# Reading a nanobody interface through its substitutions

The starting design was a nanobody (VHH) that sat against an FeS cluster biogenesis domain-containing protein through its binding loops, CDR1, CDR2 and CDR3. All structures and outcomes described here were predicted by computation, and none was tested at the bench.

Target sequence: MIKEIKFTDKAIKQIKHLLSQKDKGSFFRIAIKGGGCSGFQYDFSVDKKPQEDDLKFENILIDKTSADMLKGSEVDYVSELIGNSFKISNPKSKSSCGCGVSFSL

Starting nanobody: EVQLLESGGGEVQPGGSLRLSCAASGFDFDIYAMSWYRQAPGKQREWVSVIYILGETEYAESVKGRFTISRDNAKNTLYLQMSSLRAEDTAVYYCAKRDYYLFGPRFYWGQGTLVTVKP

The predicted pose of the binder on its target:
Amino acid sequence: MIKEIKFTDKAIKQIKHLLSQKDKGSFFRIAIKGGGCSGFQYDFSVDKKPQEDDLKFENILIDKTSADMLKGSEVDYVSELIGNSFKISNPKSKSSCGCGVSFSL
Amino acid sequence: EVQLLESGGGEVQPGGSLRLSCAASGFDFDIYAMSWYRQAPGKQREWVSVIYILGETEYAESVKGRFTISRDNAKNTLYLQMSSLRAEDTAVYYCAKRDYYLFGPRFYWGQGTLVTVKP
Repeated sequence: MIKEIKFTDKAIKQIKHLLSQKDKGSFFRIAIKGGGCSGFQYDFSVDKKPQEDDLKFENILIDKTSADMLKGSEVDYVSELIGNSFKISNPKSKSSCGCGVSFSL
Repeated sequence: EVQLLESGGGEVQPGGSLRLSCAASGFDFDIYAMSWYRQAPGKQREWVSVIYILGETEYAESVKGRFTISRDNAKNTLYLQMSSLRAEDTAVYYCAKRDYYLFGPRFYWGQGTLVTVKP
């Protein structure tokens, strides 16, 4: 059974909006990086250069390792009391020491 | 309720041209990459071309330089301009929309439009 990474229409609409403000040929990168009190954090950035092992889907790049960890996840863009942000619902995540982690650097 | 309706197929001589159209409804057209596929008799459906949400295009090697994919987001319409047609281009051409499911895409297909290149 193949596990999928799903993107909601809201997420794609926001990604299109962000990329439309950047240089032609830019990609939205999603990565999982070590760190934080739960051991994982999501990183969202704009990137101009695909790497050899990137999975390319539309205008989105995900390195192979991050893609494997994100299988079964959903990427959304949500309105919350503090503001709007990308949210990843990952059934493998057990984050417990802060908010469900979605931030970029 | 995704609906895709292809048109513009027909018979044409080798070296001729046709323009295919695909009218789309039931989804927010301008945030989806759109593709053309084709299926010749007795063969598997094969990818022809894609146009992405920011306008970048890609083509199968067999059609590169001869076919041009385009979209009109105001009209929710996908196009395929075909030129220098060959007998090998004879197929049913399908408009396709893919859901945003990485590693397991779902496709929505139109009913297709037949292109016949007669010798």

CDR1 lay along a target helix. The binder's Asp28 and Asp30 formed salt bridges with target Lys13 and Lys16, respectively, while its Ile31 and Tyr32 met target Asp9. In CDR2, Ile53 and Leu54 rested on the helix around Lys16, and Tyr52 leaned on Glu58 in a target loop.

CDR3 made backbone hydrogen bonds to target Ile5 and Phe7. Its side chains covered a largely nonpolar surface that included Leu55 and Phe57, and also reached charged target residues such as Glu4, Lys6 and Glu58.

Each mutant was built from the best design so far, called the incumbent, and compared with it. The starting design was the first incumbent.

## Y52T in CDR2

Against the incumbent, Y52T likely lost on binding. The binder's Tyr52 had rested against target Glu58, and threonine was probably too short to cover the same surface. The mutant could not be placed reliably on the target, so this explanation was an inference from the old contact alone. Tyr52 stayed.

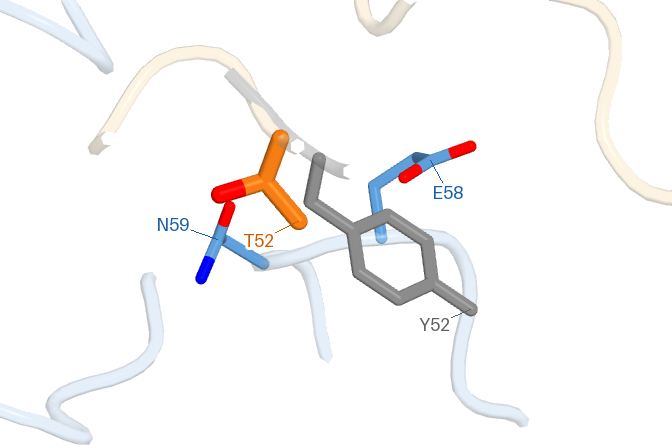
Y52T beside target Glu58 and Asn59, with the old side chain in gray, the new one in orange and target residues in blue. The close-ups each come from a single predicted structure, whose polar contacts are dashed; only those that persist from model to model count as bonds in the text.

## Y100L in CDR3

With Y100L, the predicted affinity for the target fell. The binder's Tyr100 had nestled against target Phe7, Ile12 and Phe57, with a hydrogen bond between its backbone and that of Phe7. Leucine kept nonpolar character but gave up the flat ring and hydroxyl, either of which may have mattered. Its own contacts remained uncertain, and the substitution was dropped.

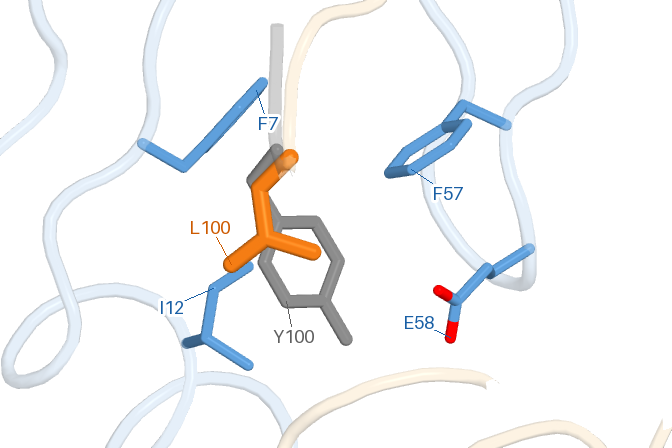
Y100L with target Phe7, Ile12, Phe57 and Glu58.

## R98Q in CDR3

The change was R98Q, and its modelled effect was a looser hold on the target. The binder's Arg98 had lain against target Phe57 while forming a salt bridge with Glu58. Glutamine can donate hydrogen bonds, but it is shorter and neutral, so loss of the charge pair was a plausible cost. No dependable structure was available to check this, and Arg98 remained.

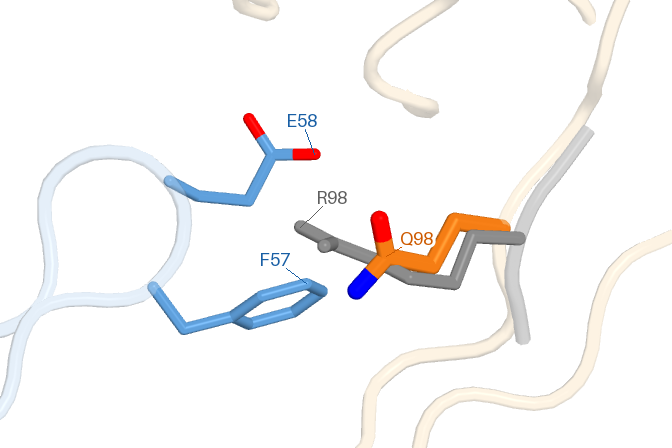
R98Q next to target Phe57 and Glu58.

## R98W in CDR3

The R98W mutant was predicted to bind far less avidly than the incumbent. Tryptophan might seem a natural partner for target Phe57, but it could not replace arginine's salt bridge to Glu58. Its rigid rings may also have fitted poorly where a flexible chain had been, although their position was unresolved. The mutant was set aside.

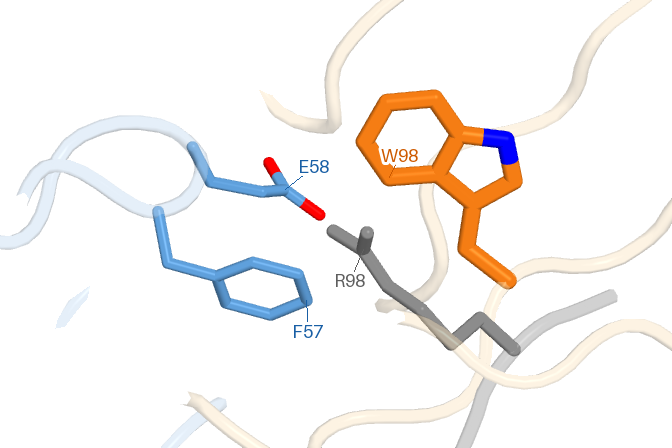
R98W with Phe57 and Glu58 of the target.

## Y32N in CDR1

Weaker binding was computed for Y32N. The binder's Tyr32 had both pressed against and hydrogen-bonded to Asp9 on the target helix. Asparagine offered hydrogen-bonding groups on a much shorter side chain, which may have left them out of reach. The prediction gave no trustworthy geometry, and Tyr32 was kept.

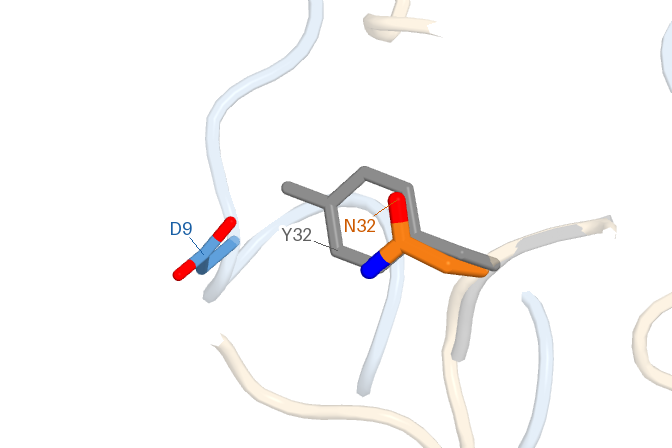
Y32N near target Asp9.

## Y32K in CDR1

Y32K seemed to hurt binding in the prediction. Lysine could in principle have paired with target Asp9, but no reliable arrangement emerged to show such a bridge. Together with the asparagine result, this suggested that tyrosine's combination of ring packing and a well-placed hydroxyl was worth more here than polarity or opposite charge alone. The incumbent stood.

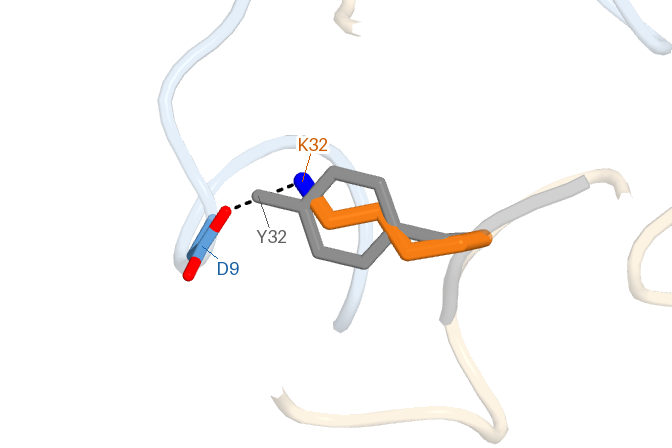
Y32K alongside Asp9 of the target.

## F103D in CDR3

Compared with the incumbent, F103D likely gave up some binding. The binder's Phe103 had touched target Ile5, Leu55, Ala67 and Lys71, a mostly nonpolar group. Burying a carboxylate costs it favorable interactions with water, and Lys71 apparently did not compensate for that or for the missing ring. The mutant's placement was doubtful, and Phe103 stayed.

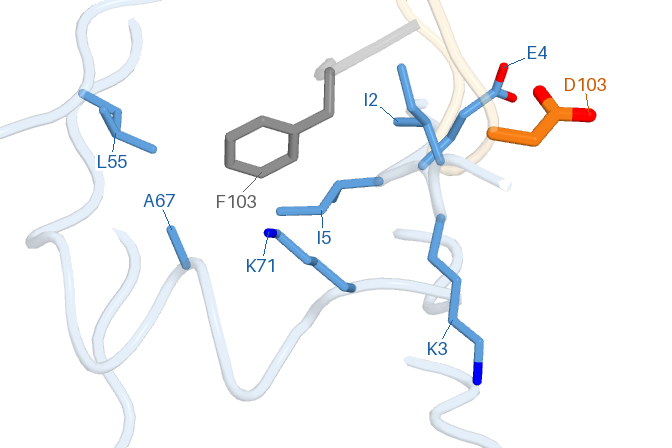
F103D laid onto the earlier design's pose, with target Ile2, Lys3, Glu4, Ile5, Leu55, Ala67 and Lys71.

## R98L in CDR3

With R98L, the computed affinity fell sharply, and no convincing complex emerged. Leucine could have offered target Phe57 a nonpolar surface, but had no charge for Glu58. Both hydrophobic replacements for the binder's Arg98 had now fared worse than glutamine, suggesting that this position needed a polar tip. The substitution was discarded.

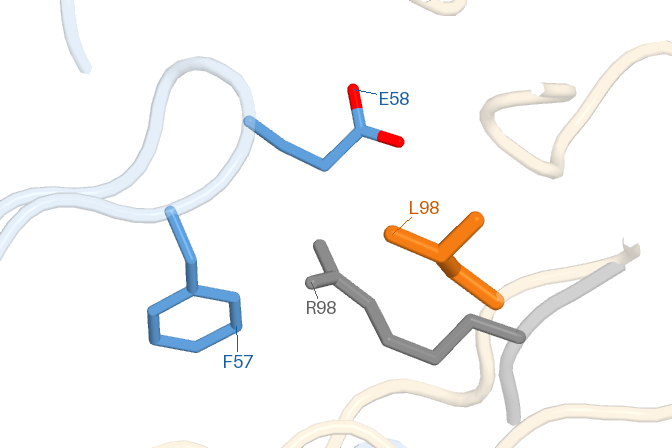
R98L beside target Phe57 and Glu58.

## L102N in CDR3

The next change, L102N, left the binder with a much looser predicted grip. Its Leu102 had sat against target Ile5 and Phe57 and shared a backbone hydrogen bond with Ile5. Asparagine is close to leucine in size, so the likely problem was a polar amide in nonpolar surroundings. Whether the backbone bond survived could not be judged, and the mutant was not kept.

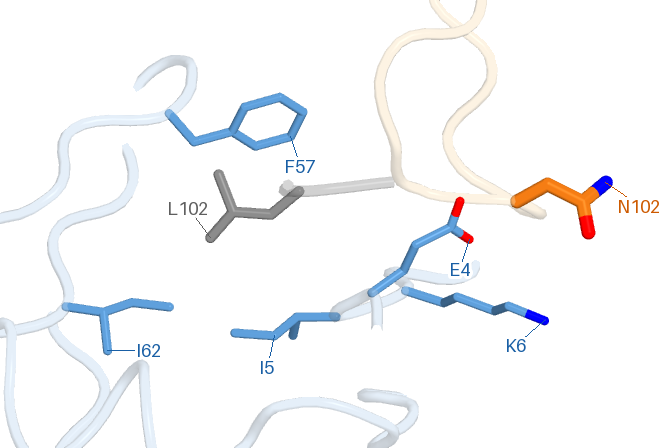
L102N superimposed on the earlier design's pose, with target Glu4, Ile5, Lys6, Phe57 and Ile62.

## L102Y in CDR3

The L102Y mutant was expected to bind less avidly than the incumbent, though the loss was smaller than with asparagine. Tyrosine retained a nonpolar face for target Ile5 and Phe57, but its length or hydroxyl may have been awkward in the space leucine had occupied. Its fit could not be established, and the incumbent was unchanged.

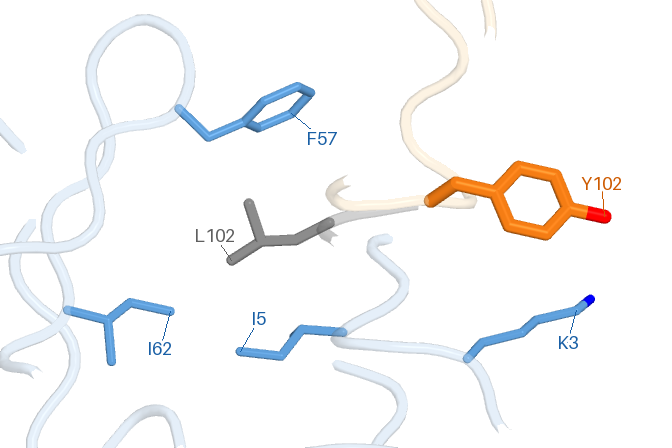
L102Y among target Lys3, Ile5, Phe57 and Ile62.

## E56W in CDR2

For E56W, the computation gave weaker binding. The binder's Glu56 had only grazed target Asn59, so there was little direct contact to lose, and the tryptophan could not be located with confidence. The contacts did not explain this result. Glu56 was retained.

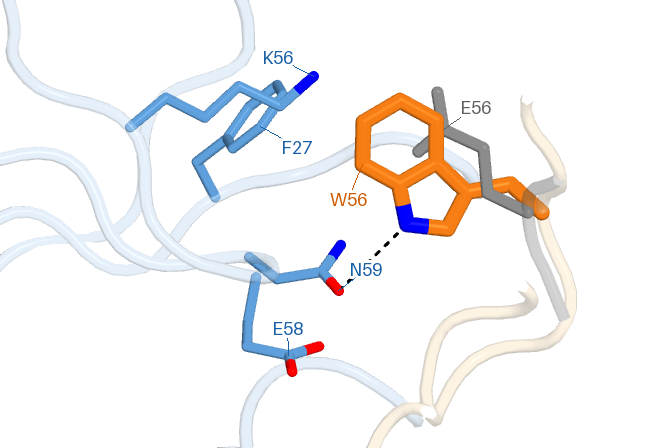
E56W with target Phe27, Lys56, Glu58 and Asn59.

## L54V in CDR2

L54V appeared to harm predicted binding. The binder's Leu54 had leaned on Lys16 and Leu19 of the target helix, where lysine's long hydrocarbon stem could serve as a packing surface. Valine, one carbon shorter, may have fallen short of that surface, though the modelled complex was too uncertain to show it. Leu54 stayed.

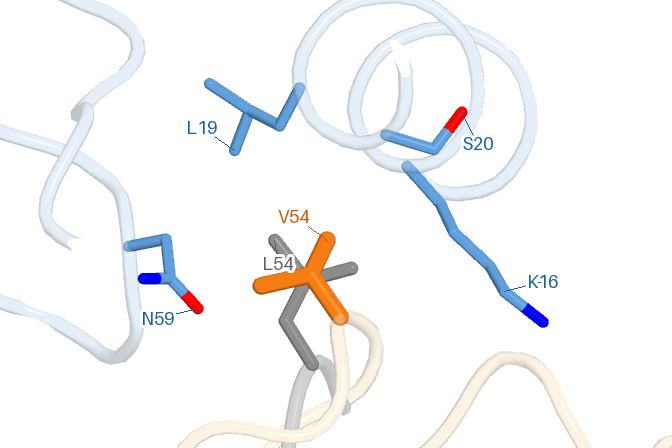
L54V near target Lys16, Leu19, Ser20 and Asn59.

## R98K in CDR3

Set against the incumbent, R98K likely lost on binding. Lysine preserved the positive charge, so charge alone seemed insufficient. Arginine's flat guanidinium group can lie against an aromatic ring while hydrogen-bonding to a carboxylate, which may explain why it suited target Phe57 and Glu58 better than any replacement tried. Lysine's contacts were undetermined, and the starting design remained the incumbent.

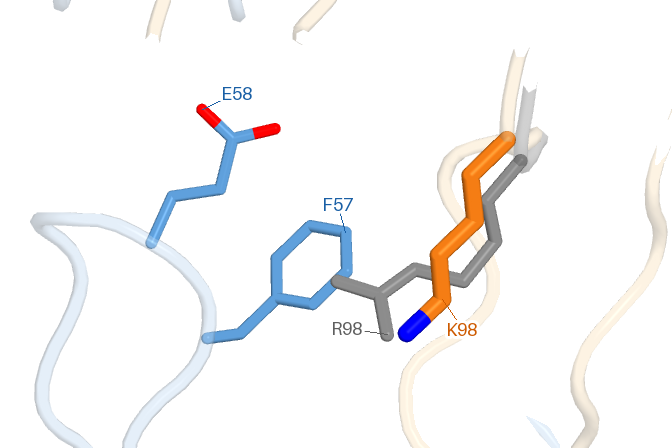
R98K alongside target Phe57 and Glu58.

## L102I in CDR3

With L102I, the predicted affinity rose by a large margin. The binder's Ile102 kept the backbone hydrogen bond to target Ile5 and the contact with Phe57. Its other packing shifted from Ile5 to target Phe7 and Leu55.

Isoleucine has the same atoms as leucine but branches closer to the backbone. That shape probably fitted this nonpolar surface better, and it may also have favored an extended backbone suited to pairing with the target's. Read with the asparagine and tyrosine mutants, the result pointed to a position sensitive to both polarity and shape. The L102I mutant became the incumbent.

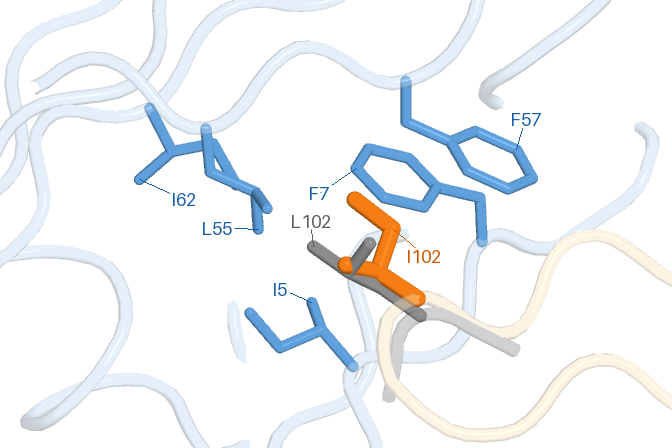
L102I among target Ile5, Phe7, Leu55, Phe57 and Ile62.

## L54W in CDR2

The change was L54W, made on top of L102I, and the modelled hold became far looser. In the incumbent, the binder's Leu54 touched target Lys16, Leu19 and Ser20. Tryptophan may have been too bulky to sit against the helix there, although no reliable structure demonstrated a clash. Since the smaller valine had also lost, leucine appeared well matched in size, and it was kept.

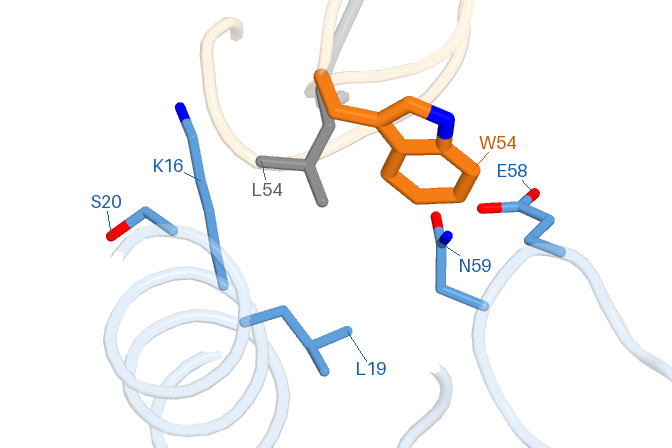
L54W laid onto the earlier design's pose, with target Lys16, Leu19, Ser20, Glu58 and Asn59.

## Y101R in CDR3

The Y101R mutant was predicted to bind more avidly than the incumbent. The binder's Tyr101 had rested on Glu4 and Lys6 in a target loop. Arginine preserved that packing and added a salt bridge to Glu4. It also brought positive charge close to Lys6, but the new attraction presumably outweighed the repulsion. The design carrying both L102I and Y101R became the incumbent.

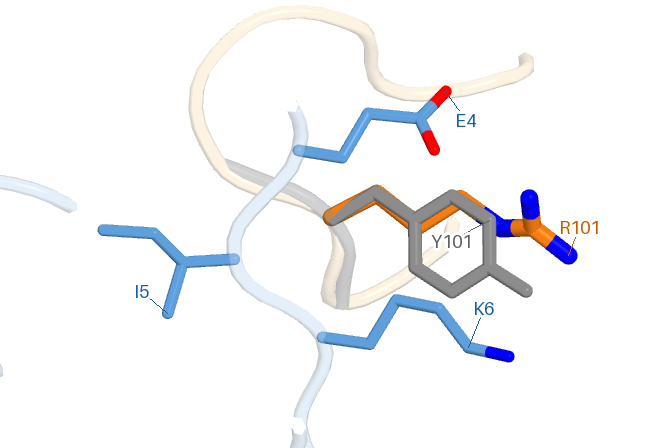
Y101R beside target Glu4, Ile5 and Lys6.

## Y100L alongside Arg101 and Ile102

Weaker binding was computed for Y100L in this background too. In the incumbent, the binder's Tyr100 touched target Ile12 and Phe57, hydrogen-bonded to Glu58, and paired its backbone with that of Phe7. Leucine packed against target Phe7, Ile12, Phe57, Glu58 and Ile60, but the hydrogen bonds were gone.

Contacts shifted elsewhere as well. The binder's Tyr32 gained packing with target Ile12, its Ile102 traded target Leu55 for Ile5, and its Arg101 stopped packing against target Glu4. Touching more residues apparently did not repay the lost hydrogen bonds, though these other shifts may have contributed. Tyr100 was retained.

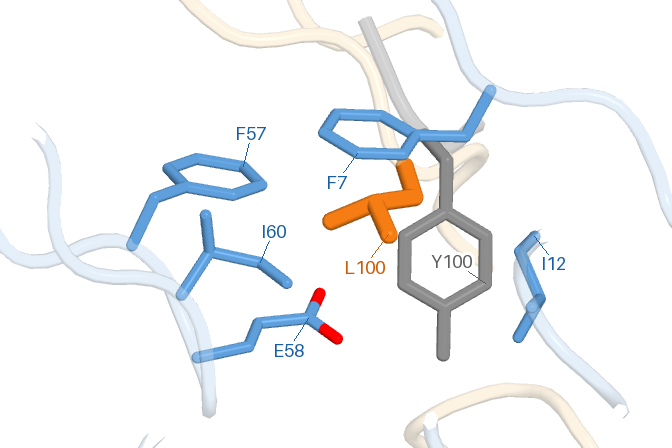
Y100L with target Phe7, Ile12, Phe57, Glu58 and Ile60.

## The design with L102I and Y101R

The best design overall carried L102I and Y101R, and was predicted to bind far better than the start. Its modelled interface was only moderately confident, so individual contacts deserved some caution.

Final nanobody: EVQLLESGGGEVQPGGSLRLSCAASGFDFDIYAMSWYRQAPGKQREWVSVIYILGETEYAESVKGRFTISRDNAKNTLYLQMSSLRAEDTAVYYCAKRDYRIFGPRFYWGQGTLVTVKP

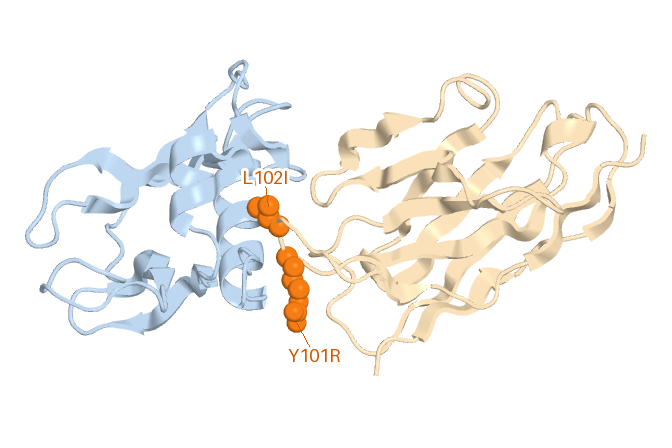
The whole final complex, with the target in pale blue, the binder in pale orange and the side chains changed by L102I and Y101R as orange spheres.

## What this target wanted from a binder

The predictions favored a CDR3 that paired its backbone with target Ile5 and Phe7 and covered the nonpolar surface around Leu55 and Phe57. On the binder, that meant tyrosine at 100 for packing and hydrogen bonding, isoleucine at 102 for its shape, and a nonpolar ring at 103. Arginine was preferred at binder positions 98 and 101, facing target Glu58 and Glu4, respectively.

Outside CDR3, the predictions favored keeping the binder's tyrosines at 32 and 52, a medium-sized leucine at 54, and glutamate over tryptophan at 56. The salt bridges from its Asp28 and Asp30 persisted, but their importance was never probed.

The predictions argued against polar or charged side chains on the nonpolar surface, shorter replacements for the contacting tyrosines, tryptophan at 54 or 98, and treating lysine as equivalent to Arg98. They rewarded substitutions that preserved the backbone pairing while refining a side chain's shape or supplying a partner for a target charge.